Student: The target is the SWIRM domain of laf2 from Schizosaccharomyces pombe: LKAEWKGPPLDLSDDPYRDLLHPAELHLASTLRLPCLIYLDNKKRIFAEWHHRRQQGLTFRKTDAQRASRVDVNKASRLWKAFHEVGFFDD

The starting binder is an antibody Fv: VH: QVQLQESGPGLVKPSQTLSLTCSFSGFSLSTSYIYTGWIRQPSGKGLEWLAHIDNKDNKKYNPSLKSRLTISKDTSKNQVSLKITSVTAADTAVYFCARLHAFFTYYDSWGQGTLVTVSS VL: DIQMTQSTSSLSASVGDRVTITCRASQSIIFLLNWYQQKPGKAVKLLIYWIDILHSGVPSRFSGSGSGTDYTLTISSLQQEDFATYFCQQAFSLPTTFGQGTKLEIK

This is the structural model for those sequences.
């Protein structure tokens, strides 16, 4: 899971939900400046939308993840890209 | 095709060590978010998580059995093993190994289970 | 440890029925709740993860809902192959824990 962002990473050391994230996810959330719960909520939204589209025989595009998300569209795009590049949306 | 198969002794006497092996195919223990775990089910009862091991040999154990459990892996043989020391009748159960997806903490592929009976 | 309670241990239903199975957590697990299906002699099968996301290959008649401590699995039109035991699992904290199971029987 890889991403780039312009601002400094968010320090998540004291985040009450940090242990729910895999270490690679903690790095991704920190890089995108997302609190852990916000990261988890948007992860759930993105994968739920992917599931819905797969059930309908539709492709899952960056814009689909942006519409499902409740964060900045640029952050949603980076989440989608990180998951897509490791093959999480492959059938 | 992901497949897992448990093998174990069938019958173990009280106070002995129970050793189980999970042999699998169709996935690699080198993947950072794919773990392997052990879950057991006593007859007519619910499932109890025992342990899991990740790709870097980090191990987690159910605290209620932690002093008696050892999980290990052999990546070259595609095997994960579990040992339970000092067994009693309470350890009689069907033992499952399963693949854990760490991003969601779900077990998406299970073996068929192997029955272990602890009896004199 | 978080205890998961399935208050109904056995449920009888007919093909075509709508069936609801419930699961309660002893504390909030936010949305980190999974459902499994177990049939005798077969490997346990993941059905649903994180409340309501269907695992690959699971028929759309299965659905999930809930929040906080109270969760449900629904089968909208029961099929012959759906007679099995169903377990919930909390994915919020270690040790991960499972409900006692609800056995769905023909009748």
């Amino acid at each position: 899971l890889k991403a780039e962002w312009k601002g400094p990473p968010l320090d998540l050391s004291d985040d009450p939900y940090r242990d729910l994230l895999h270490p690679a996810e903690l790095h991704l959330a920190s890089t995108l400046r997302l609190p852990c719960l916000i990261y988890l909520d948007n992860k759930k939204r993105i994968f739920a939308e992917w599931h819905h589209r797969r059930q309908q025989g539709l492709t899952f595009r960056k814009t689909d993840a942006q519409r499902a998300s409740r964060v900045d569209v640029n952050k949603a795009s980076r989440l989608w890209k990180a998951f897509h590049e490791v093959g999480f949306f492959d059938d | 095709q992901v497949q897992l198969q448990e093998s174990g002794p069938g019958l173990v006497k009280p106070s002995q060590t129970l050793s189980l092996t999970c042999s699998f195919s169709g996935f690699s223990l080198s993947t950072s978010y794919i773990y392997t775990g052990w879950i057991r089910q006593p007859s007519g009862k619910g499932l109890e998580w025992l342990a899991h091991i990740d790709n870097k040999d980090n191990k987690k154990y159910n605290p209620s059995l932690k002093s008696r459990l050892t999980i290990s892996k052999d990546t070259s043989k595609n095997q994960v093993s579990l040992k339970i020391t000092s067994v009693t009748a309470a350890d009689t159960a069907v033992y499952f190994c399963a693949r854990l997806h760490a991003f969601f903490t779900y077990y998406d592929s299970w073996g068929q289970g192997t029955l272990v009976t602890v009896s004199s | 440890d978080i205890q998961m309670t399935q208050s109904t241990s056995s449920l009888s239903a007919s093909v075509g029925d709508r069936v609801t199975i419930t699961c309660r957590a002893s504390q909030s697990i936010i949305f980190l709740l999974n459902w499994y299906q177990q049939k005798p002699g077969k490997a346990v099968k993941l059905l649903i993860y994180w409340i309501d996301i269907l695992h690959s290959g699971v028929p759309s008649r299965f659905s999930g809902s809930g929040s906080g401590t109270d969760y449900t699995l629904t089968i909208s039109s029961l099929q012959q192959e759906d007679f099995a035991t169903y377990f919930c699992q909390q994915a919020f904290s270690l040790p991960t824990t499972f409900g006692q199971g609800t056995k769905l029987e023909i009748k």

How does it sit?

Tutor: All structures and binding effects here are computed, not measured. Numbering runs sequentially along each chain.

In CDR-H3, heavy Phe103 lies against target Leu1, His22, Glu25 and Phe88, its backbone hydrogen-bonding to Lys43, while heavy Phe104 meets target Lys43 and Phe47. Light CDR-L2 follows the target's helical surface from Lys43 to His51, with a salt bridge between light Asp52 and target Lys44. Light Leu32 and Phe92 cover target Leu20.

Student: If you tried light Phe31→Met/Ser93→Ala, what would you anticipate for binding?

Tutor: A predicted decline. Methionine keeps the ring's contacts with target Leu40 and Lys44 but loses Asp41, and light Leu32 slips off target Leu20. Light position 93 has no lasting contact either way. A flat ring may fit this surface better, though neither substitution can be blamed alone.

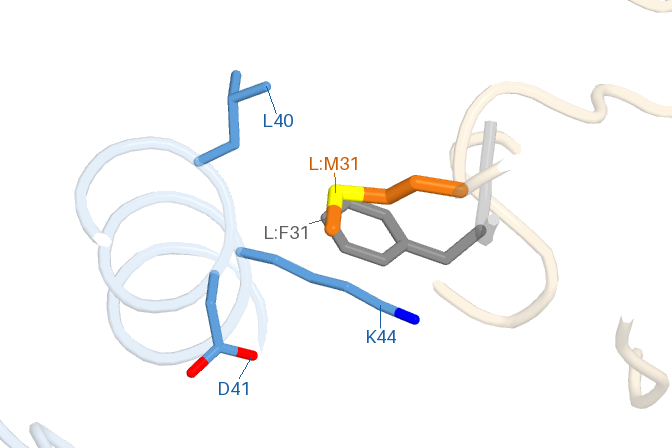
Light Phe31→Met beside target Leu40, Asp41 and Lys44, with the old side chain gray, the new orange and target residues blue. Only one of the repeated predictions is pictured each time, with dashes for its possible hydrogen bonds; some don't hold up in repeat predictions, and the text doesn't count them.

Student: How's binding affected by light Leu32→Phe?

Tutor: It isn't, really, in the prediction. The ring keeps target Leu20 and also reaches Leu40, while other contacts shift both ways. Leucine stays.

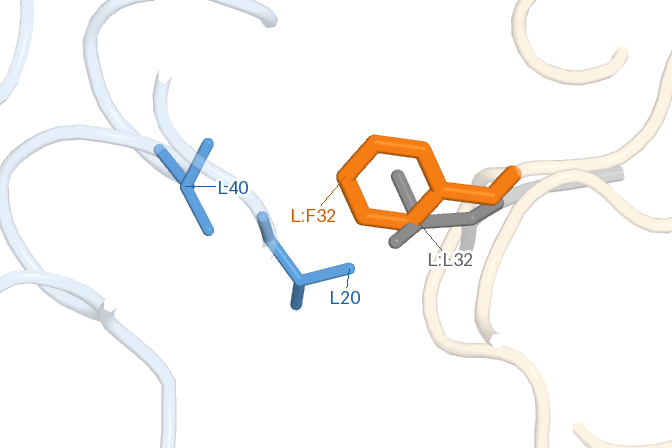
Light Leu32→Phe with target Leu20 and Leu40.

Student: If light Ser56→Glu were made, would you call the mutant stronger or weaker?

Tutor: Neither; its computed binding is comparable. Serine only grazes target Arg54, whereas glutamate forms a salt bridge with it. The cost of shedding water may offset that attraction, and the substitution isn't kept.

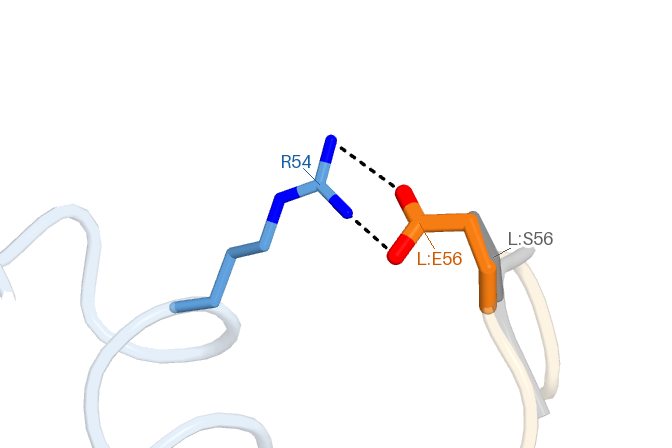
Light Ser56→Glu with target Arg54.

Student: What would you anticipate from light Leu54→Lys?

Tutor: Essentially no predicted change. Leucine's packing against target His51 goes, but the backbone hydrogen bond to it, which needs no particular side chain, survives. The starting design remains the running best.

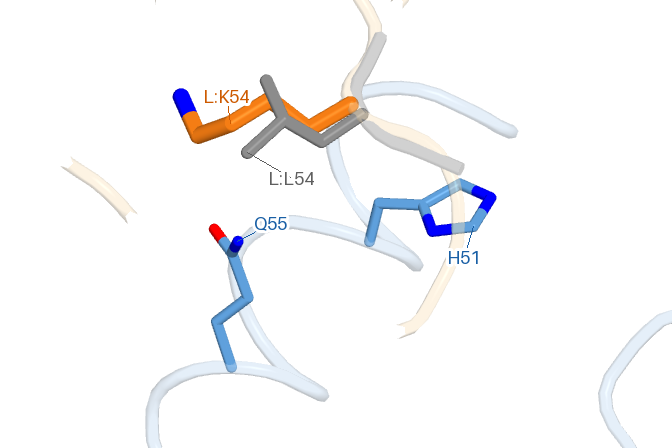
Light Leu54→Lys with target His51 and Gln55.

Student: How's binding affected by heavy Tyr33→Leu/Phe103→His with light Leu54→Gln?

Tutor: Negatively, as modelled. Heavy Leu33 still touches target Phe88. Heavy His103 keeps phenylalanine's neighbours and adds a hydrogen bond to target His22, and light Gln54 adds one to target Gln55. The contacts don't explain the decline. Perhaps histidine is too polar here, but its effect isn't isolated.

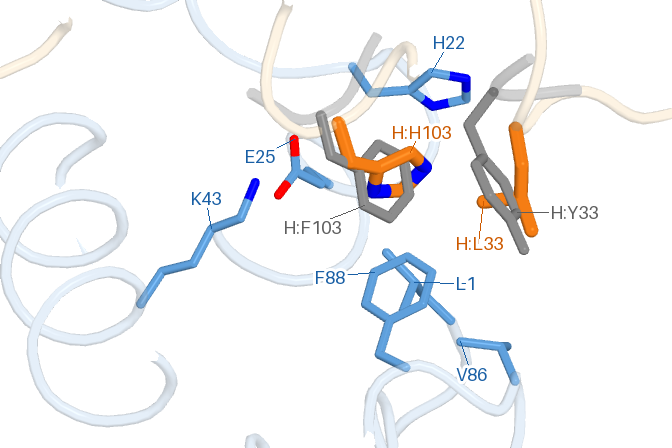
Heavy Tyr33→Leu/Phe103→His with target Leu1, His22, Glu25, Lys43, Val86 and Phe88.

Student: Would heavy Tyr35→Gly make a stronger or weaker binder?

Tutor: Neither, by prediction. Tyrosine only brushes target His22 and glycine makes no stable contact, so the ring seems to contribute little. The running best stands.

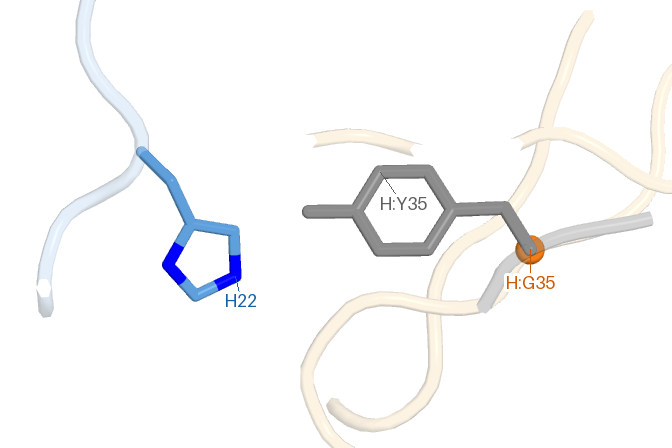
Heavy Tyr35→Gly with target His22.

Student: If you tried heavy Phe104→Trp, what would you expect?

Tutor: Essentially no change in computed binding. Either ring lies against target Lys43 and Phe47, so the extra bulk finds no new partner. Phenylalanine stays.

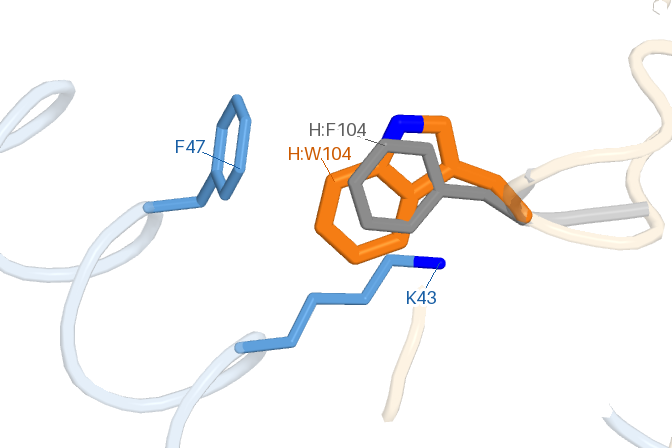
Heavy Phe104→Trp with target Lys43 and Phe47.

Student: How's binding affected by heavy Ser32→Glu/Thr105→Arg/Tyr107→Phe?

Tutor: Positively, in the prediction, and this mutant becomes the running best. Heavy Glu32 keeps serine's backbone hydrogen bond to target His22 and now rests against that residue too. Where threonine had no lasting contact, the longer heavy Arg105 reaches target Leu20 and hydrogen-bonds to the backbone of Asp19. Heavy position 107 stays uninvolved. Added reach plausibly helps, but the credit belongs to the set.

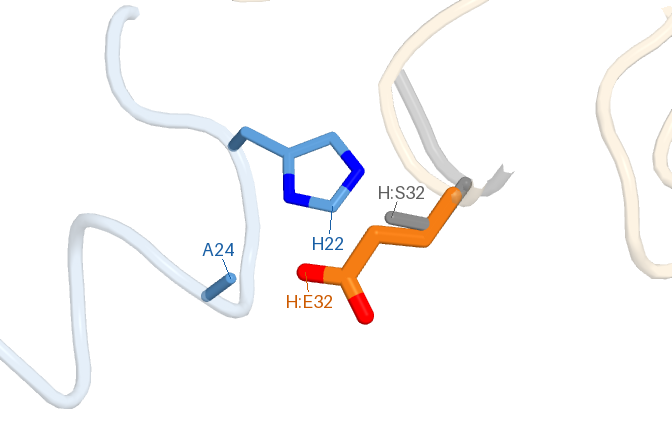
Heavy Ser32→Glu with target His22 and Ala24.

Student: With heavy Phe103→Asn, is the result stronger or weaker?

Tutor: Far weaker, as predicted. Asparagine keeps target Glu25, Phe88 and the backbone bond to Lys43, but loses Leu1 and His22. Hydrogen bonds from heavy Glu32 to target His22 and light Tyr49 to target His51 also go. A small polar side chain probably underfills this partly hydrophobic site.

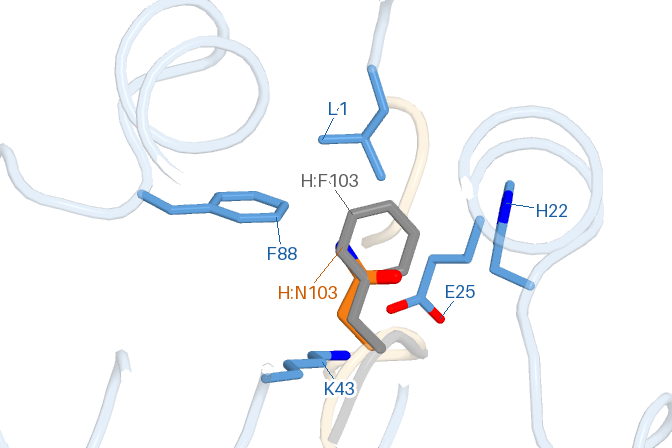
Heavy Phe103→Asn with target Leu1, His22, Glu25, Lys43 and Phe88.

Student: What outcome would you anticipate for light Ile30→Leu?

Tutor: A slight predicted improvement, which is carried forward. Isoleucine skims target Tyr17, Leu20 and Leu37, while leucine settles against Leu37, perhaps because it branches farther from the backbone. Heavy-chain contacts shift too, with Tyr33 gaining target Leu1, His22 and Ala24, so the cause may not be purely local.

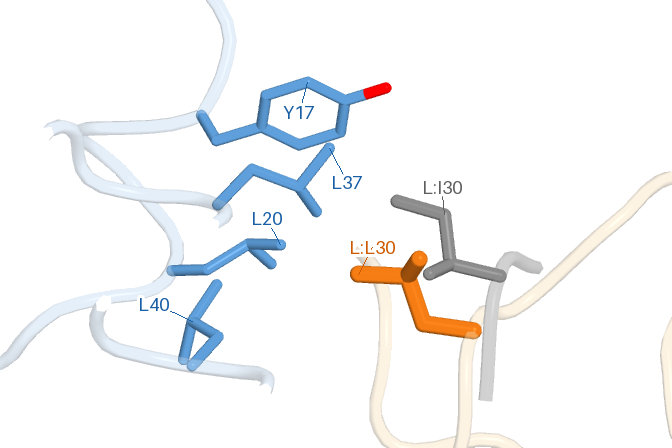
Light Ile30→Leu with target Tyr17, Leu20, Leu37 and Leu40.

Student: How's binding affected by heavy Thr31→Asn/Tyr33→Phe?

Tutor: Positively, as computed, and both join the running best. Either ring at heavy position 33 touches target Leu1, His22, Ala24 and Phe88, and heavy position 31 has no regular partner before or after. Heavy Glu32 regains a backbone bond to target His22 that the previous mutant lost. Dropping the hydroxyl may suit this largely nonpolar patch, though the substitutions can't be separated.

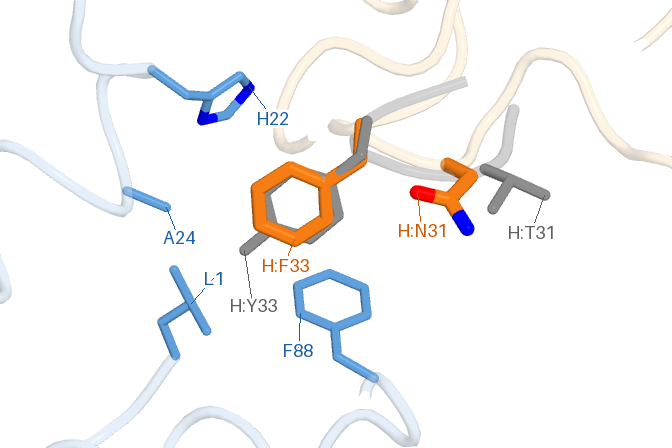
Heavy Thr31→Asn/Tyr33→Phe with target Leu1, His22, Ala24 and Phe88.

Student: Would you call heavy Phe103→Gly with light Asp52→Glu/Leu54→His stronger or weaker?

Tutor: Weaker, by prediction. In the running best, heavy Phe103 nestles among target Leu1, Glu25, Lys43, Phe47, Phe83 and Phe88; glycine keeps only the backbone bond to Lys43. Light Glu52 preserves the salt bridge to target Lys44. Light His54 moves its backbone bond from target Arg54 to His51, and its packing from His51 to Gln55. The missing ring is a plausible cause, though not isolated here.

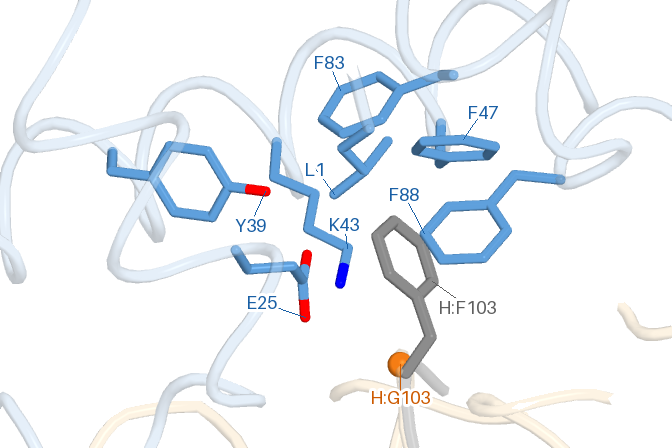
Heavy Phe103→Gly with target Leu1, Glu25, Tyr39, Lys43, Phe47, Phe83 and Phe88.

Student: If you tried light Ile53→Leu, what would you anticipate?

Tutor: Essentially no predicted change. Leucine keeps target Phe47 and His51 and adds Lys44 and Ala48, but neighbouring light Leu54 loses its hold on target His51 and Arg54. These may cancel, and isoleucine stays.

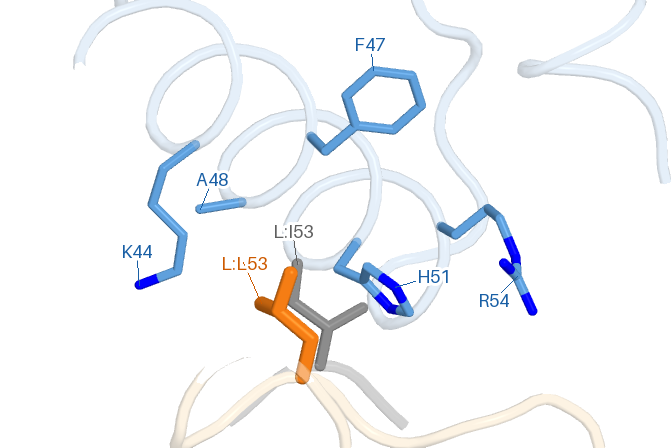
Light Ile53→Leu with target Lys44, Phe47, Ala48, His51 and Arg54.

Student: How's binding affected by heavy Tyr35→Gly/Asn55→Ser with light Leu32→Tyr?

Tutor: Hardly at all, as modelled, so none is kept. Neither heavy position grips the target before or after. Light Tyr32 trades leucine's contact with target Leu20 for glancing ones with Leu20, Leu40 and Lys43, possibly offset by shifts elsewhere.

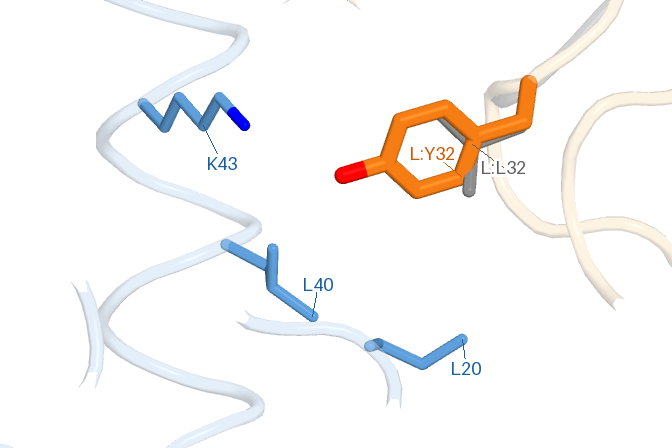
Light Leu32→Tyr with target Leu20, Leu40 and Lys43.

Student: Which design comes out best overall?

Tutor: The one carrying heavy Thr31→Asn/Ser32→Glu/Tyr33→Phe/Thr105→Arg/Tyr107→Phe and light Ile30→Leu. It is predicted to bind far better than the start, with a confidently modelled interface: VH: QVQLQESGPGLVKPSQTLSLTCSFSGFSLSNEFIYTGWIRQPSGKGLEWLAHIDNKDNKKYNPSLKSRLTISKDTSKNQVSLKITSVTAADTAVYFCARLHAFFRYFDSWGQGTLVTVSS VL: DIQMTQSTSSLSASVGDRVTITCRASQSILFLLNWYQQKPGKAVKLLIYWIDILHSGVPSRFSGSGSGTDYTLTISSLQQEDFATYFCQQAFSLPTTFGQGTKLEIK

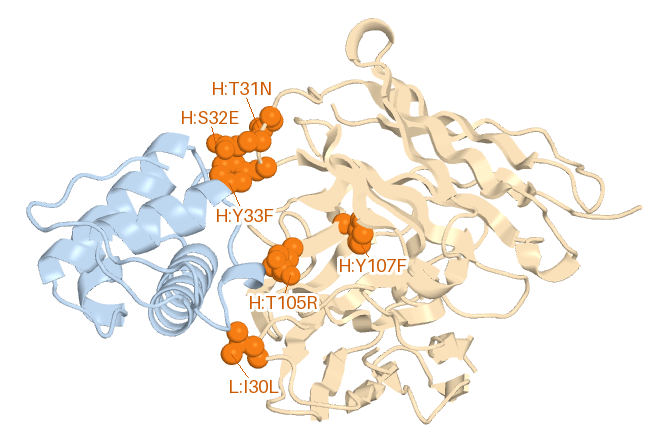
The whole final complex, with the target pale blue, the binder pale orange and side chains that differ from the start as orange spheres.

Student: So what does this target want from a binder?

Tutor: Most clearly, the predictions favor phenylalanine at heavy position 103, against target Phe47, Phe83 and Phe88, with heavy Phe33 and Phe104 nearby. As part of a set, they favor long side chains at heavy Glu32 and Arg105, reaching target His22 and Leu20. On the light chain, the favored design sets hydrophobic Leu30, Phe31, Trp50 and Ile53 along the target from Leu37 to His51, and acidic Asp52 opposite target Lys44.

Avoid small or polar residues at heavy position 103, since every mutant with one is predicted to bind worse, and be wary of replacing light Phe31. Extra bulk at heavy 104 or light 32, or a salt bridge from light 56, brings no predicted gain.